Fitting a nanobody to a charged, loop-rich site on sulfite reductase

A surface that mixes acidic side chains, arginines and small hydrophobic patches poses an awkward chemical problem. Its polar groups are already well served by water, so a binder must replace whatever hydrogen bonds it displaces while still finding something nonpolar to rest against. Such was the site considered here, formed largely by loops of a sulfite reductase from Paracoccaceae, possibly a single domain of that protein.

The target sequence was: MARAFQPKVLTANHLRSGAVVWRTVDGRWSADPREAELLTDEADAEVLLLKAQGEALEVIGPYLAEARPGLQGPELVHIRERLRATGPSAGLRVTQLEAL

The starting binder, a nanobody of 125 residues, was: QVQLQESGGGLVQAGGSLRLSCAASGHTDSLRAVGWFRQAPGKEREFVGAIFLISGRASYADSVKDRFTISRDNAKNTVYLEMNNLKPEDTAVYYCAAIPYVTRHLHREEVYDYWGQGTQVTVSS

Co-folded model of the target and the binder:
């Protein structure tokens, strides 16, 4: 039996705004999920997650979420992640500026 | 689902310029990147350059990066390859290819889902 790495996106919340953000190929955090890198190589994903965990002055809670290609950017496989990507914390919110 | 059509190929003298177009049709809203590849007779297909459609960032193979420019017009679902200071070694069939996600591996032809039929570019000495 073999286990295949499932594609992922690297996501977090922006420290100051609380916005849902996505890791881009060029190392930025974007609020536009269409810029999110779809990670298909497990080693790349592990390295990028470790790097993101070291960016606590910019983002909080970085993690890998299972995804596949989709019309509005990567399609999150799990419903909870889809709700996060389209919910109140997507984009800039004033109340999120006070979170650490 | 997505069809790609290259155009703008032809015969040009060395030192000249040519602009190729890659027009996309079908389910184009999902596309995220377009790459250009070329294949000279008897050689393997090689990467020329690529563009991320949302950001507009482009990258190029070392052999062309000071002479070629990739741009896009998302309203027309078209990507352009502007080729300047053409050399006889640029003679090839040029292909555009597209992918519905963002990856750092755009130089790898195997990541692309959609391919055009190619357009011939011939650079005479």
């Amino acid at each position: 039996m073999a286990r295949a790495f499932q594609p992922k996106v690297l996501t977090a919340n922006h420290l100051r705004s609380g916005a849902v953000v996505w890791r881009t190929v060029d190392g930025r955090w974007s609020a536009d999920p269409r810029e999110a890198e779809l990670l298909t190589d497990e080693a790349d994903a592990e390295v990028l997650l470790l790097k993101a965990q070291g960016e606590a002055l910019e983002v909080i809670g970085p993690y890998l979420a299972e995804a596949r290609p989709g019309l509005q950017g990567p399609e999150l496989v799990h419903i909870r992640e889809r709700l996060r990507a389209t919910g109140p914390s997507a984009g800039l919110r004033v109340t999120q500026l006070e979170a650490l | 689902q997505v069809q790609l059509q290259e155009s703008g190929g032809g015969l040009v003298q060395a030192g000249g310029s040519l602009r190729l177009s890659c027009a996309a049709s079908g389910h184009t809203d999902s596309l995220r990147a377009v790459g250009w590849f070329r294949q000279a007779p008897g050689k393997e297909r090689e990467f020329v350059g690529a563009i991320f459609l949302i950001s507009g960032r482009a990258s190029y193979a070392d052999s062309v990066k000071d002479r070629f420019t990739i741009s896009r017009d998302n309203a027309k679902n078209t990507v352009y390859l502007e080729m300047n200071n053409l050399k006889p070694e640029d003679t090839a069939v040029y292909y555009c290819a597209a992918i519905p996600y963002v990856t750092r591996h755009l130089h790898r032809e195997e990541v692309y889902d959609y391919w055009g039929q190619g357009t011939q570019v011939t650079v005479s000495s």

Residues are numbered sequentially along each chain, without an antibody numbering scheme. No affinity was measured, and every structure and outcome here is a computed prediction.

At the start, the binder's CDR1 set Ser30 against target Leu71, while its Arg32 lay along target Arg34 and hydrogen-bonded to the Leu71 backbone. In CDR2, Phe52 rested on target Val25, Ile54 on target Arg34 and Glu35, and Arg57 formed a salt bridge with target Asp26. In CDR3, Tyr101 covered target Leu38 and Pro69, Val102 made a backbone hydrogen bond with Leu38, Arg104 paired with target Glu37, and His105 hydrogen-bonded to target Asp44. Each variant was built on the current lead and compared with it.

The first variant combined A58T and V102N, and the modelled interaction got stronger. Binder Val102 had nestled against target Val25, Ala36 and Glu37. Asparagine kept the Ala36 contact and the Leu38 backbone bond, and added hydrogen bonds to the backbone of target Arg34, Glu35 and Ala36. Binder Arg32 also reached the backbone of target Gly70. CDR2 position 58 made no lasting contact before or after, so the new amide was the likelier cause, though it was not tested alone. Both substitutions were carried forward.

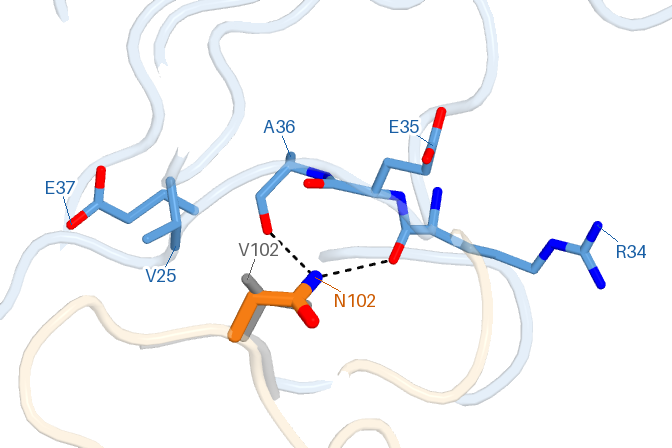
V102N beside target Val25 and Arg34 through Glu37, with the old side chain gray, the new one orange and target residues blue. The close-ups each come from a single predicted structure, whose polar contacts are dashed; the text goes by what most predictions agree on, which may be fewer bonds.

With N102Y, the modelled interaction became much weaker. The ring leaned on target Val25, Glu35 and Ala36, and the Leu38 backbone bond survived, but the amide's hydrogen bonds vanished. Binder Arg32 also lost its hold on target Arg34, Gly70 and Leu71. Tyrosine was probably too bulky for a spot that had accommodated valine and asparagine.

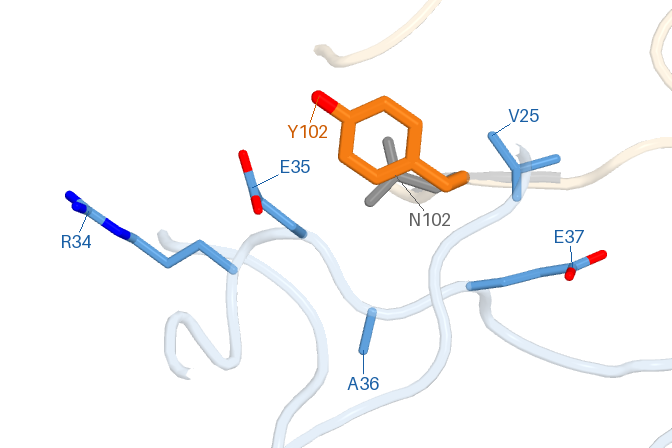
N102Y with target Val25, Arg34, Glu35, Ala36 and Glu37.

Pairing T103P with H105N in CDR3 weakened the modelled interaction sharply. Binder Thr103 had only grazed target Val25 and Glu37, whereas His105 had bonded to target Asp44. The variant could not be placed reliably. Proline may have constrained the loop, or asparagine may have fallen short of Asp44.

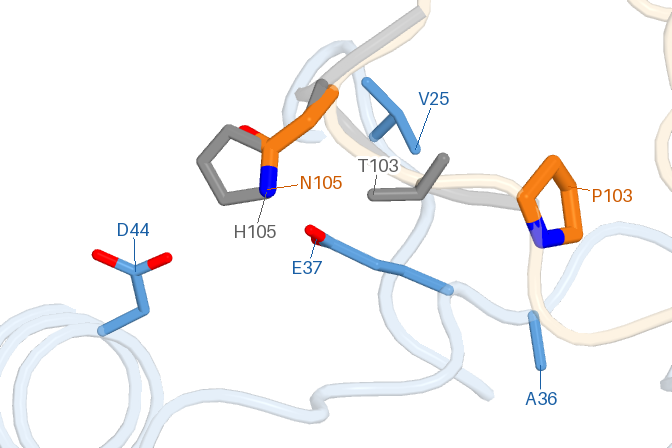
T103P and H105N laid onto the earlier pose, near target Val25, Glu37 and Asp44.

S55N and R57Y, both in CDR2, gave a far weaker modelled interaction. Binder Ser55 had sat at the fringe of target Arg28 and Glu35, and Arg57 had paired with target Asp26. Tyrosine could not supply that charge, but no dependable binding geometry emerged to show which substitution mattered.

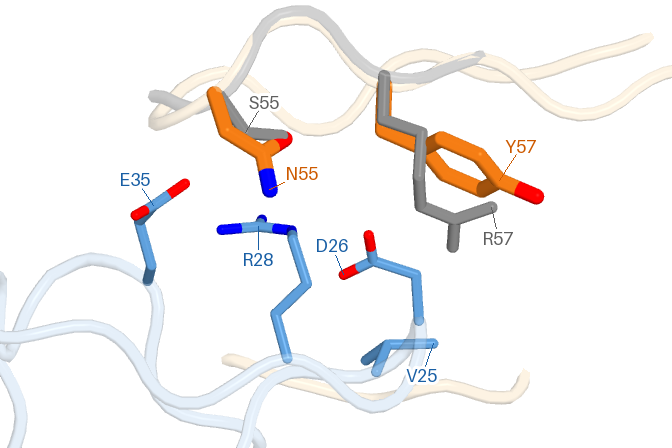
S55N and R57Y laid onto the earlier pose, with target Asp26, Arg28 and Glu35.

S55H alone left the modelled interaction much weaker. Histidine found no stable partner where serine had brushed the target. Binder Ile54 and Arg32 both came away from target Arg34, and Arg32 lost its bond to target Gly70, suggesting that the larger ring unsettled nearby packing.

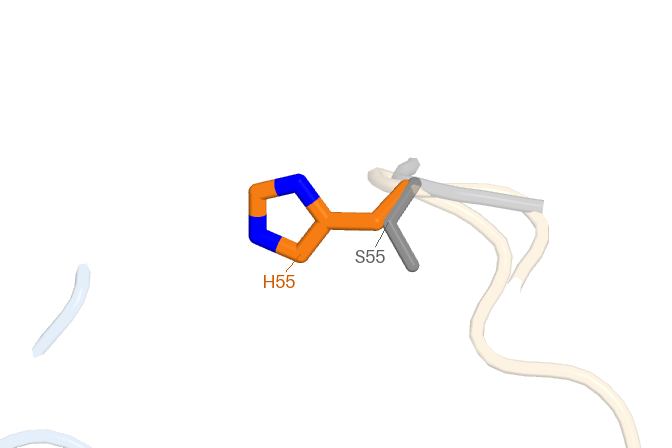
S55H with the old binder laid onto the new pose and no target residue near enough to draw.

When D29W and R32Q entered CDR1 together, the modelled interaction weakened greatly. Binder Asp29 had scarcely met target Leu71, but Arg32 had spanned target Arg34 and the backbone of Gly70 and Leu71. The variant's position was too uncertain to reveal new contacts or to separate added bulk from lost reach.

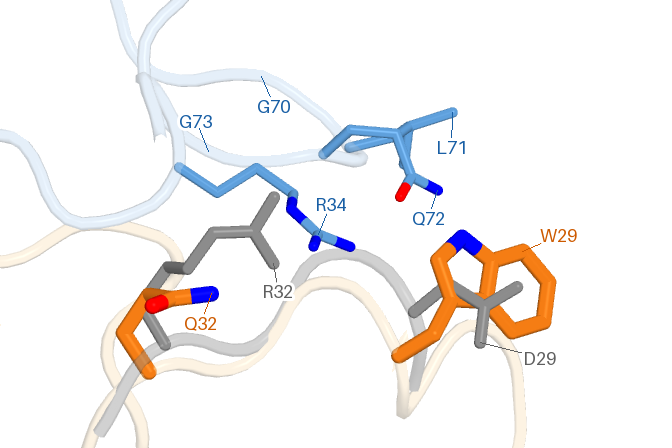
D29W and R32Q near target Arg34, Gly70 and Leu71.

Y101D produced a large drop in the strength of the modelled interaction. The binder's tyrosine had covered target Leu38 and Pro69, and with aspartate no convincing placement remained. A short, charged side chain would be a poor cover for that nonpolar patch, since burying a carboxylate costs it its water.

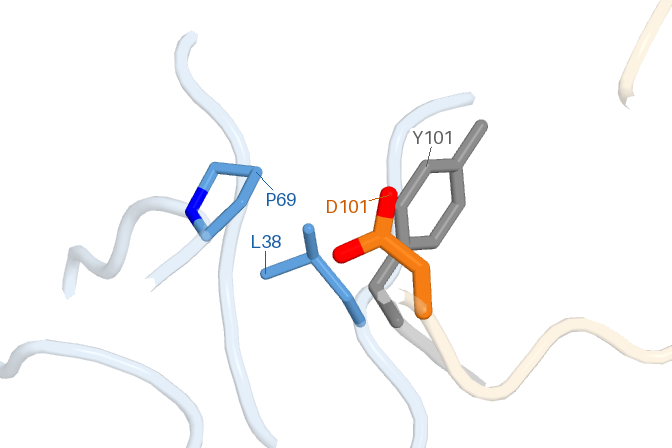
Y101D with target Leu38 and Pro69.

Y101K with T103P also made the modelled interaction far weaker. The ring over target Leu38 and Pro69 gave way to a flexible, charged chain, and again the complex was poorly defined. Proline at binder position 103 had now appeared twice, always with another substitution, so its own effect stayed unknown.

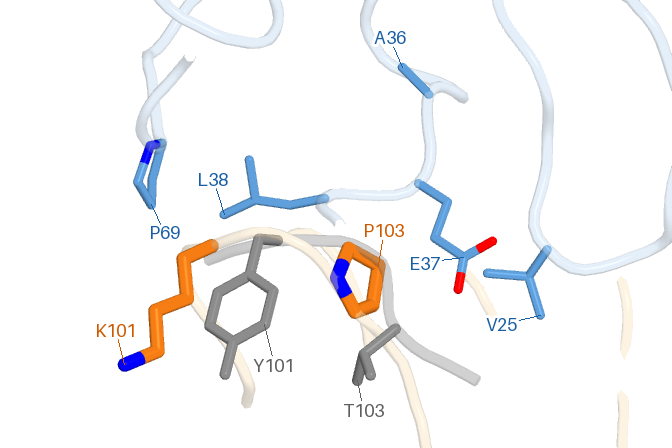
Y101K and T103P laid onto the earlier pose, with target Val25, Glu37, Leu38 and Pro69.

After S55R, the modelled interaction was weaker. Reaching beyond the serine, the binder's arginine formed a salt bridge with target Glu35, but also pressed against the like-charged target Arg28. Binder Ile54 slipped off target Arg34 and binder Arg32 lost target Gly70, as with histidine. Repulsion and bulk apparently outweighed the new ion pair.

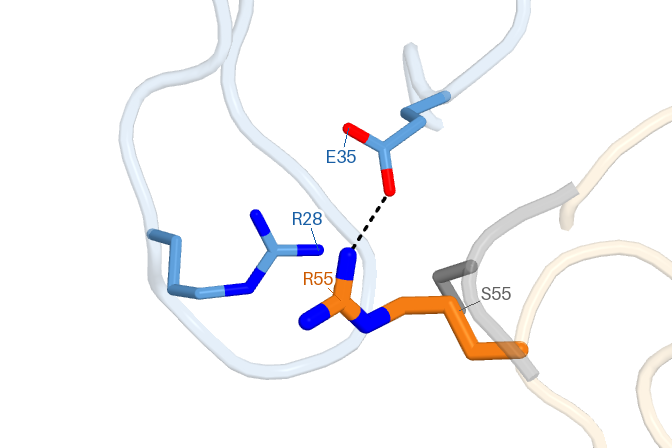
S55R with target Arg28 and Glu35.

R32Q on its own weakened the modelled interaction substantially. Glutamine merely skimmed target Arg34, Gln72 and Gly73, without the arginine's bonds to the Gly70 and Leu71 backbone. Binder Asn102 also lost some contact with target Glu35 and Ala36. Arginine's length and hydrogen-bond donors seemed to matter here, despite the positive charge on the target's Arg34.

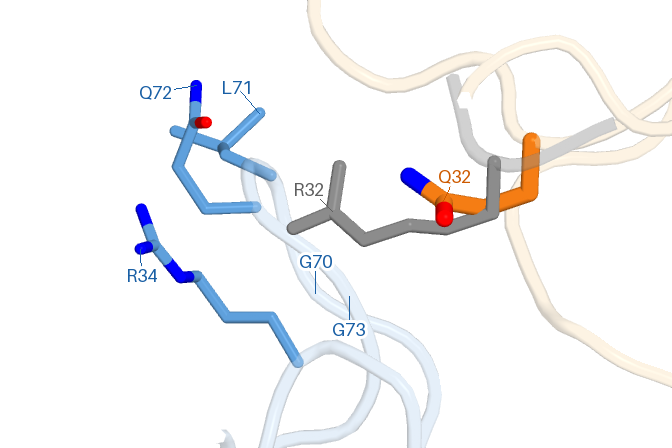
R32Q with target Arg34 and Gly70 through Gly73.

Combining R32Q with R104V gave a much weaker modelled interaction. In the current lead, binder Arg104 paired with target Glu37 and lay against target Leu48. Valine could not form that ion pair, and the variant had no trustworthy placement. Because R32Q was costly alone, the valine's share could not be judged.

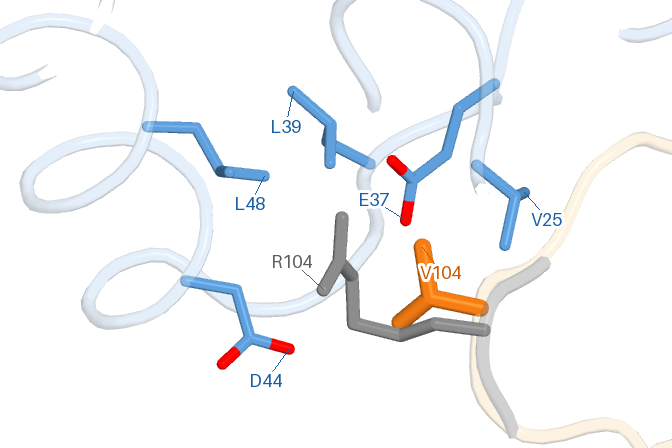
R104V laid onto the earlier pose, near target Glu37, Asp44 and Leu48.

For Y101V plus T103D, the modelled interaction was far weaker. Valine still touched target Leu38 and Pro69, while aspartate remained peripheral, near target Val25 and Thr40. Binder His105 lost its bond to target Asp44, and binder Arg32 traded the backbone of target Gly70 for that of Arg34. Either a smaller nonpolar cover or an added negative charge near an acidic surface could have been responsible.

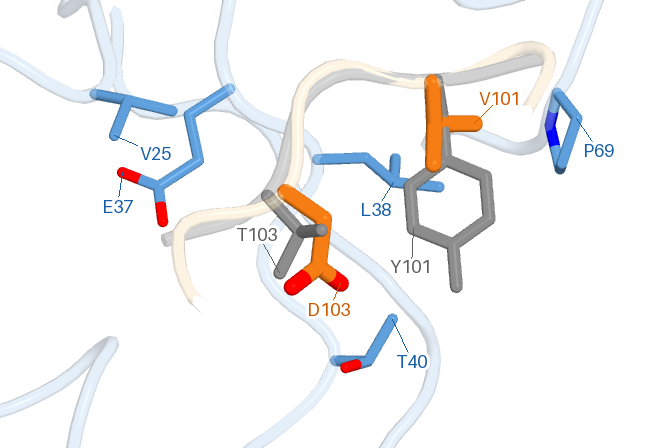
Y101V and T103D with target Val25, Glu37, Leu38, Thr40 and Pro69.

S30G together with S55T strengthened the modelled interaction. Binder position 30 stayed in light contact with target Leu71, while threonine settled against target Glu35, which serine had only brushed. Binder Ile54 and Asn102 gave up their Glu35 contacts, and the salt bridge from binder Arg57 to target Asp26 was absent in this model. Threonine may have added packing without the bulk of histidine or arginine, though glycine could also have contributed. Both joined the current lead.

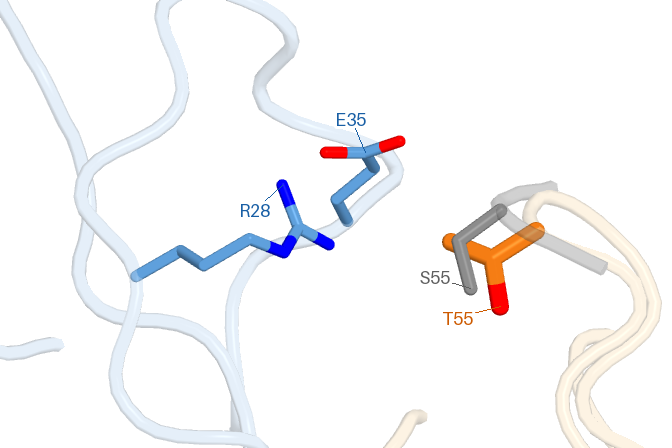
S55T with target Arg28 and Glu35.

With A33I, the modelled interaction grew stronger. Neither alanine nor isoleucine at this CDR1 position made a persistent target contact, so the contacts did not explain the gain. Isoleucine might have supported the loop beside binder Arg32 from within. The substitution was kept.

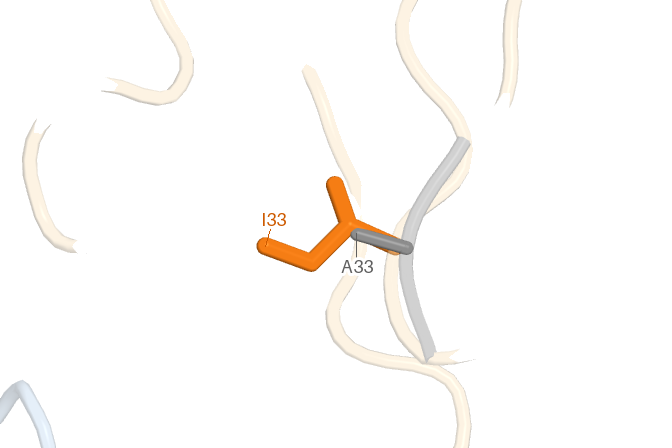
A33I, with no target residue close enough to be drawn.

R57N and N102Y made the modelled interaction much weaker. The salt bridge to target Asp26, present again in the current lead, disappeared. Tyrosine exchanged the hydrogen bonds to target Arg34 and Ala36 for packing on Val25 and Glu35. The binder shifted, its Phe52 leaving target Val25 and its Arg32 losing target Leu71 while facing the charge of target Arg34. The earlier result for N102Y suggested that tyrosine could account for much of the loss.

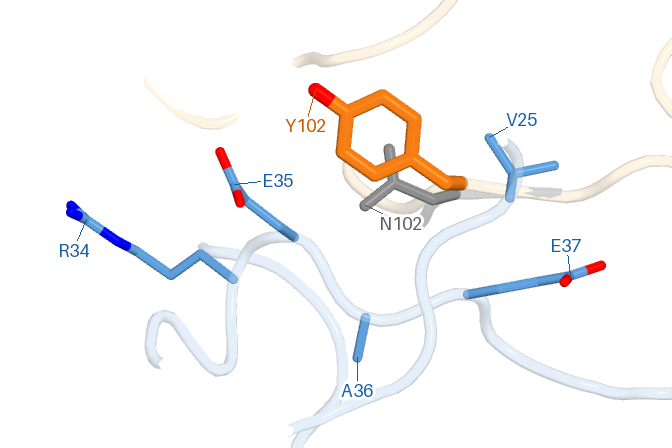
N102Y among target Val25, Arg34, Glu35, Ala36 and Glu37.

A far weaker modelled interaction followed R32S. Serine replaced neither the packing on target Arg34 nor the bond to target Leu71. Binder Gly30 picked up a backbone bond with Leu71 and binder Ile54 regained target Glu35, without making up the difference. Like glutamine, serine appeared too short for the job.

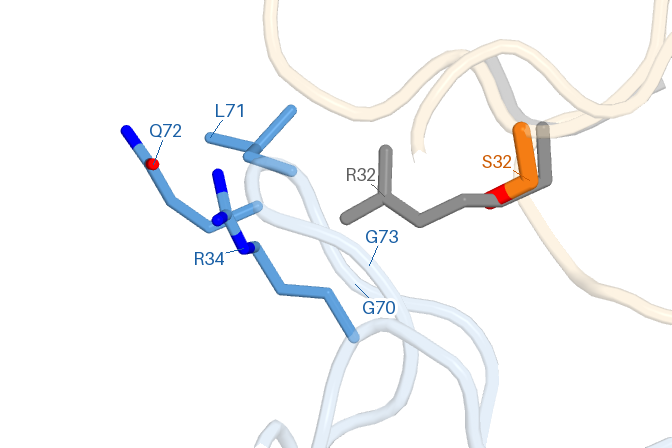
R32S with target Arg34, Gly70 and Leu71.

R57I with Y101W weakened the modelled interaction considerably. Isoleucine touched target Asp26 without a salt bridge, and tryptophan extended from target Leu38 and Pro69 to Gly73. The binder moved, gaining contacts through its Pro100, but its Arg32, Ile54 and Thr55 lost target Leu71, Arg34 and Glu35, respectively. The larger ring may have forced that move, although it was not tested separately.

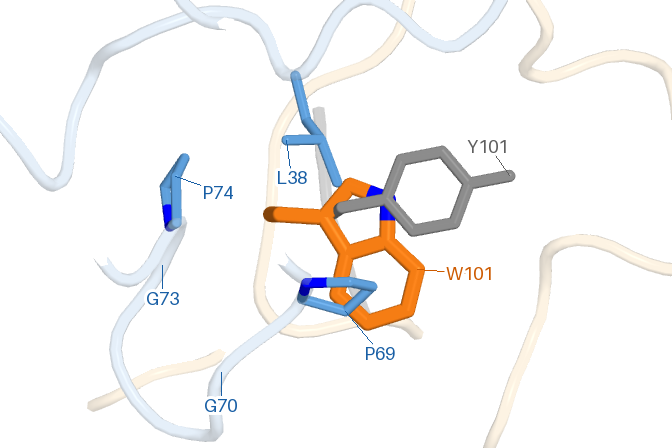
Y101W with target Leu38, Pro69, Gly70, Gly73 and Pro74.

R57G left the modelled interaction essentially unchanged. Glycine gave up both the packing and the salt bridge with target Asp26, so that ion pair apparently contributed little overall. This pointed toward the accompanying substitutions in earlier variants at binder position 57, without proving tyrosine, asparagine or isoleucine harmless there. The current lead retained arginine.

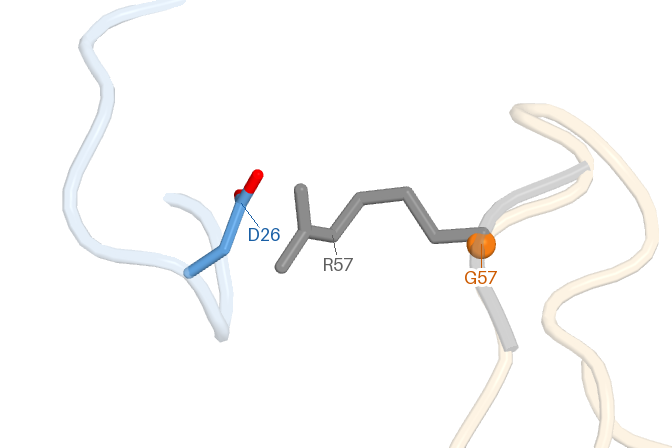
R57G with target Asp26.

The best design overall carried S30G, A33I, S55T, A58T and V102N. Its modelled interaction was far stronger than that of the starting nanobody, and its interface was predicted with confidence.

Its sequence was: QVQLQESGGGLVQAGGSLRLSCAASGHTDGLRIVGWFRQAPGKEREFVGAIFLITGRTSYADSVKDRFTISRDNAKNTVYLEMNNLKPEDTAVYYCAAIPYNTRHLHREEVYDYWGQGTQVTVSS

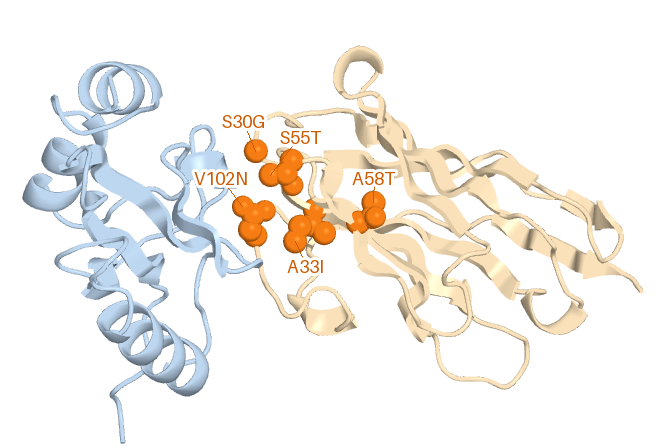
The final complex, with the target pale blue, the binder pale orange and side chains that differ from the start as orange spheres.

For this target, the predictions favored an interface carried by binder positions 32, 101 and 102. Position 32 called for arginine, long enough to lie along target Arg34 and reach the Leu71 backbone. Position 101 did best with tyrosine over target Leu38 and Pro69. Position 102 suited a compact asparagine, bonding to the target backbone at Arg34 and Ala36 while its own backbone paired with Leu38.

Around that core, the models favored a small residue such as threonine at binder position 55 and isoleucine at 33. Binder Phe52, Ile54, Arg104 and His105 kept their contacts with target Val25, Arg34, Glu37 and Asp44, respectively, though none was tested alone, while Arg57 appeared dispensable. The predictions argued against shortening the side chain at 32, placing a charge at 101, or adding bulk at 55 or 102, even when that bulk brought new contacts.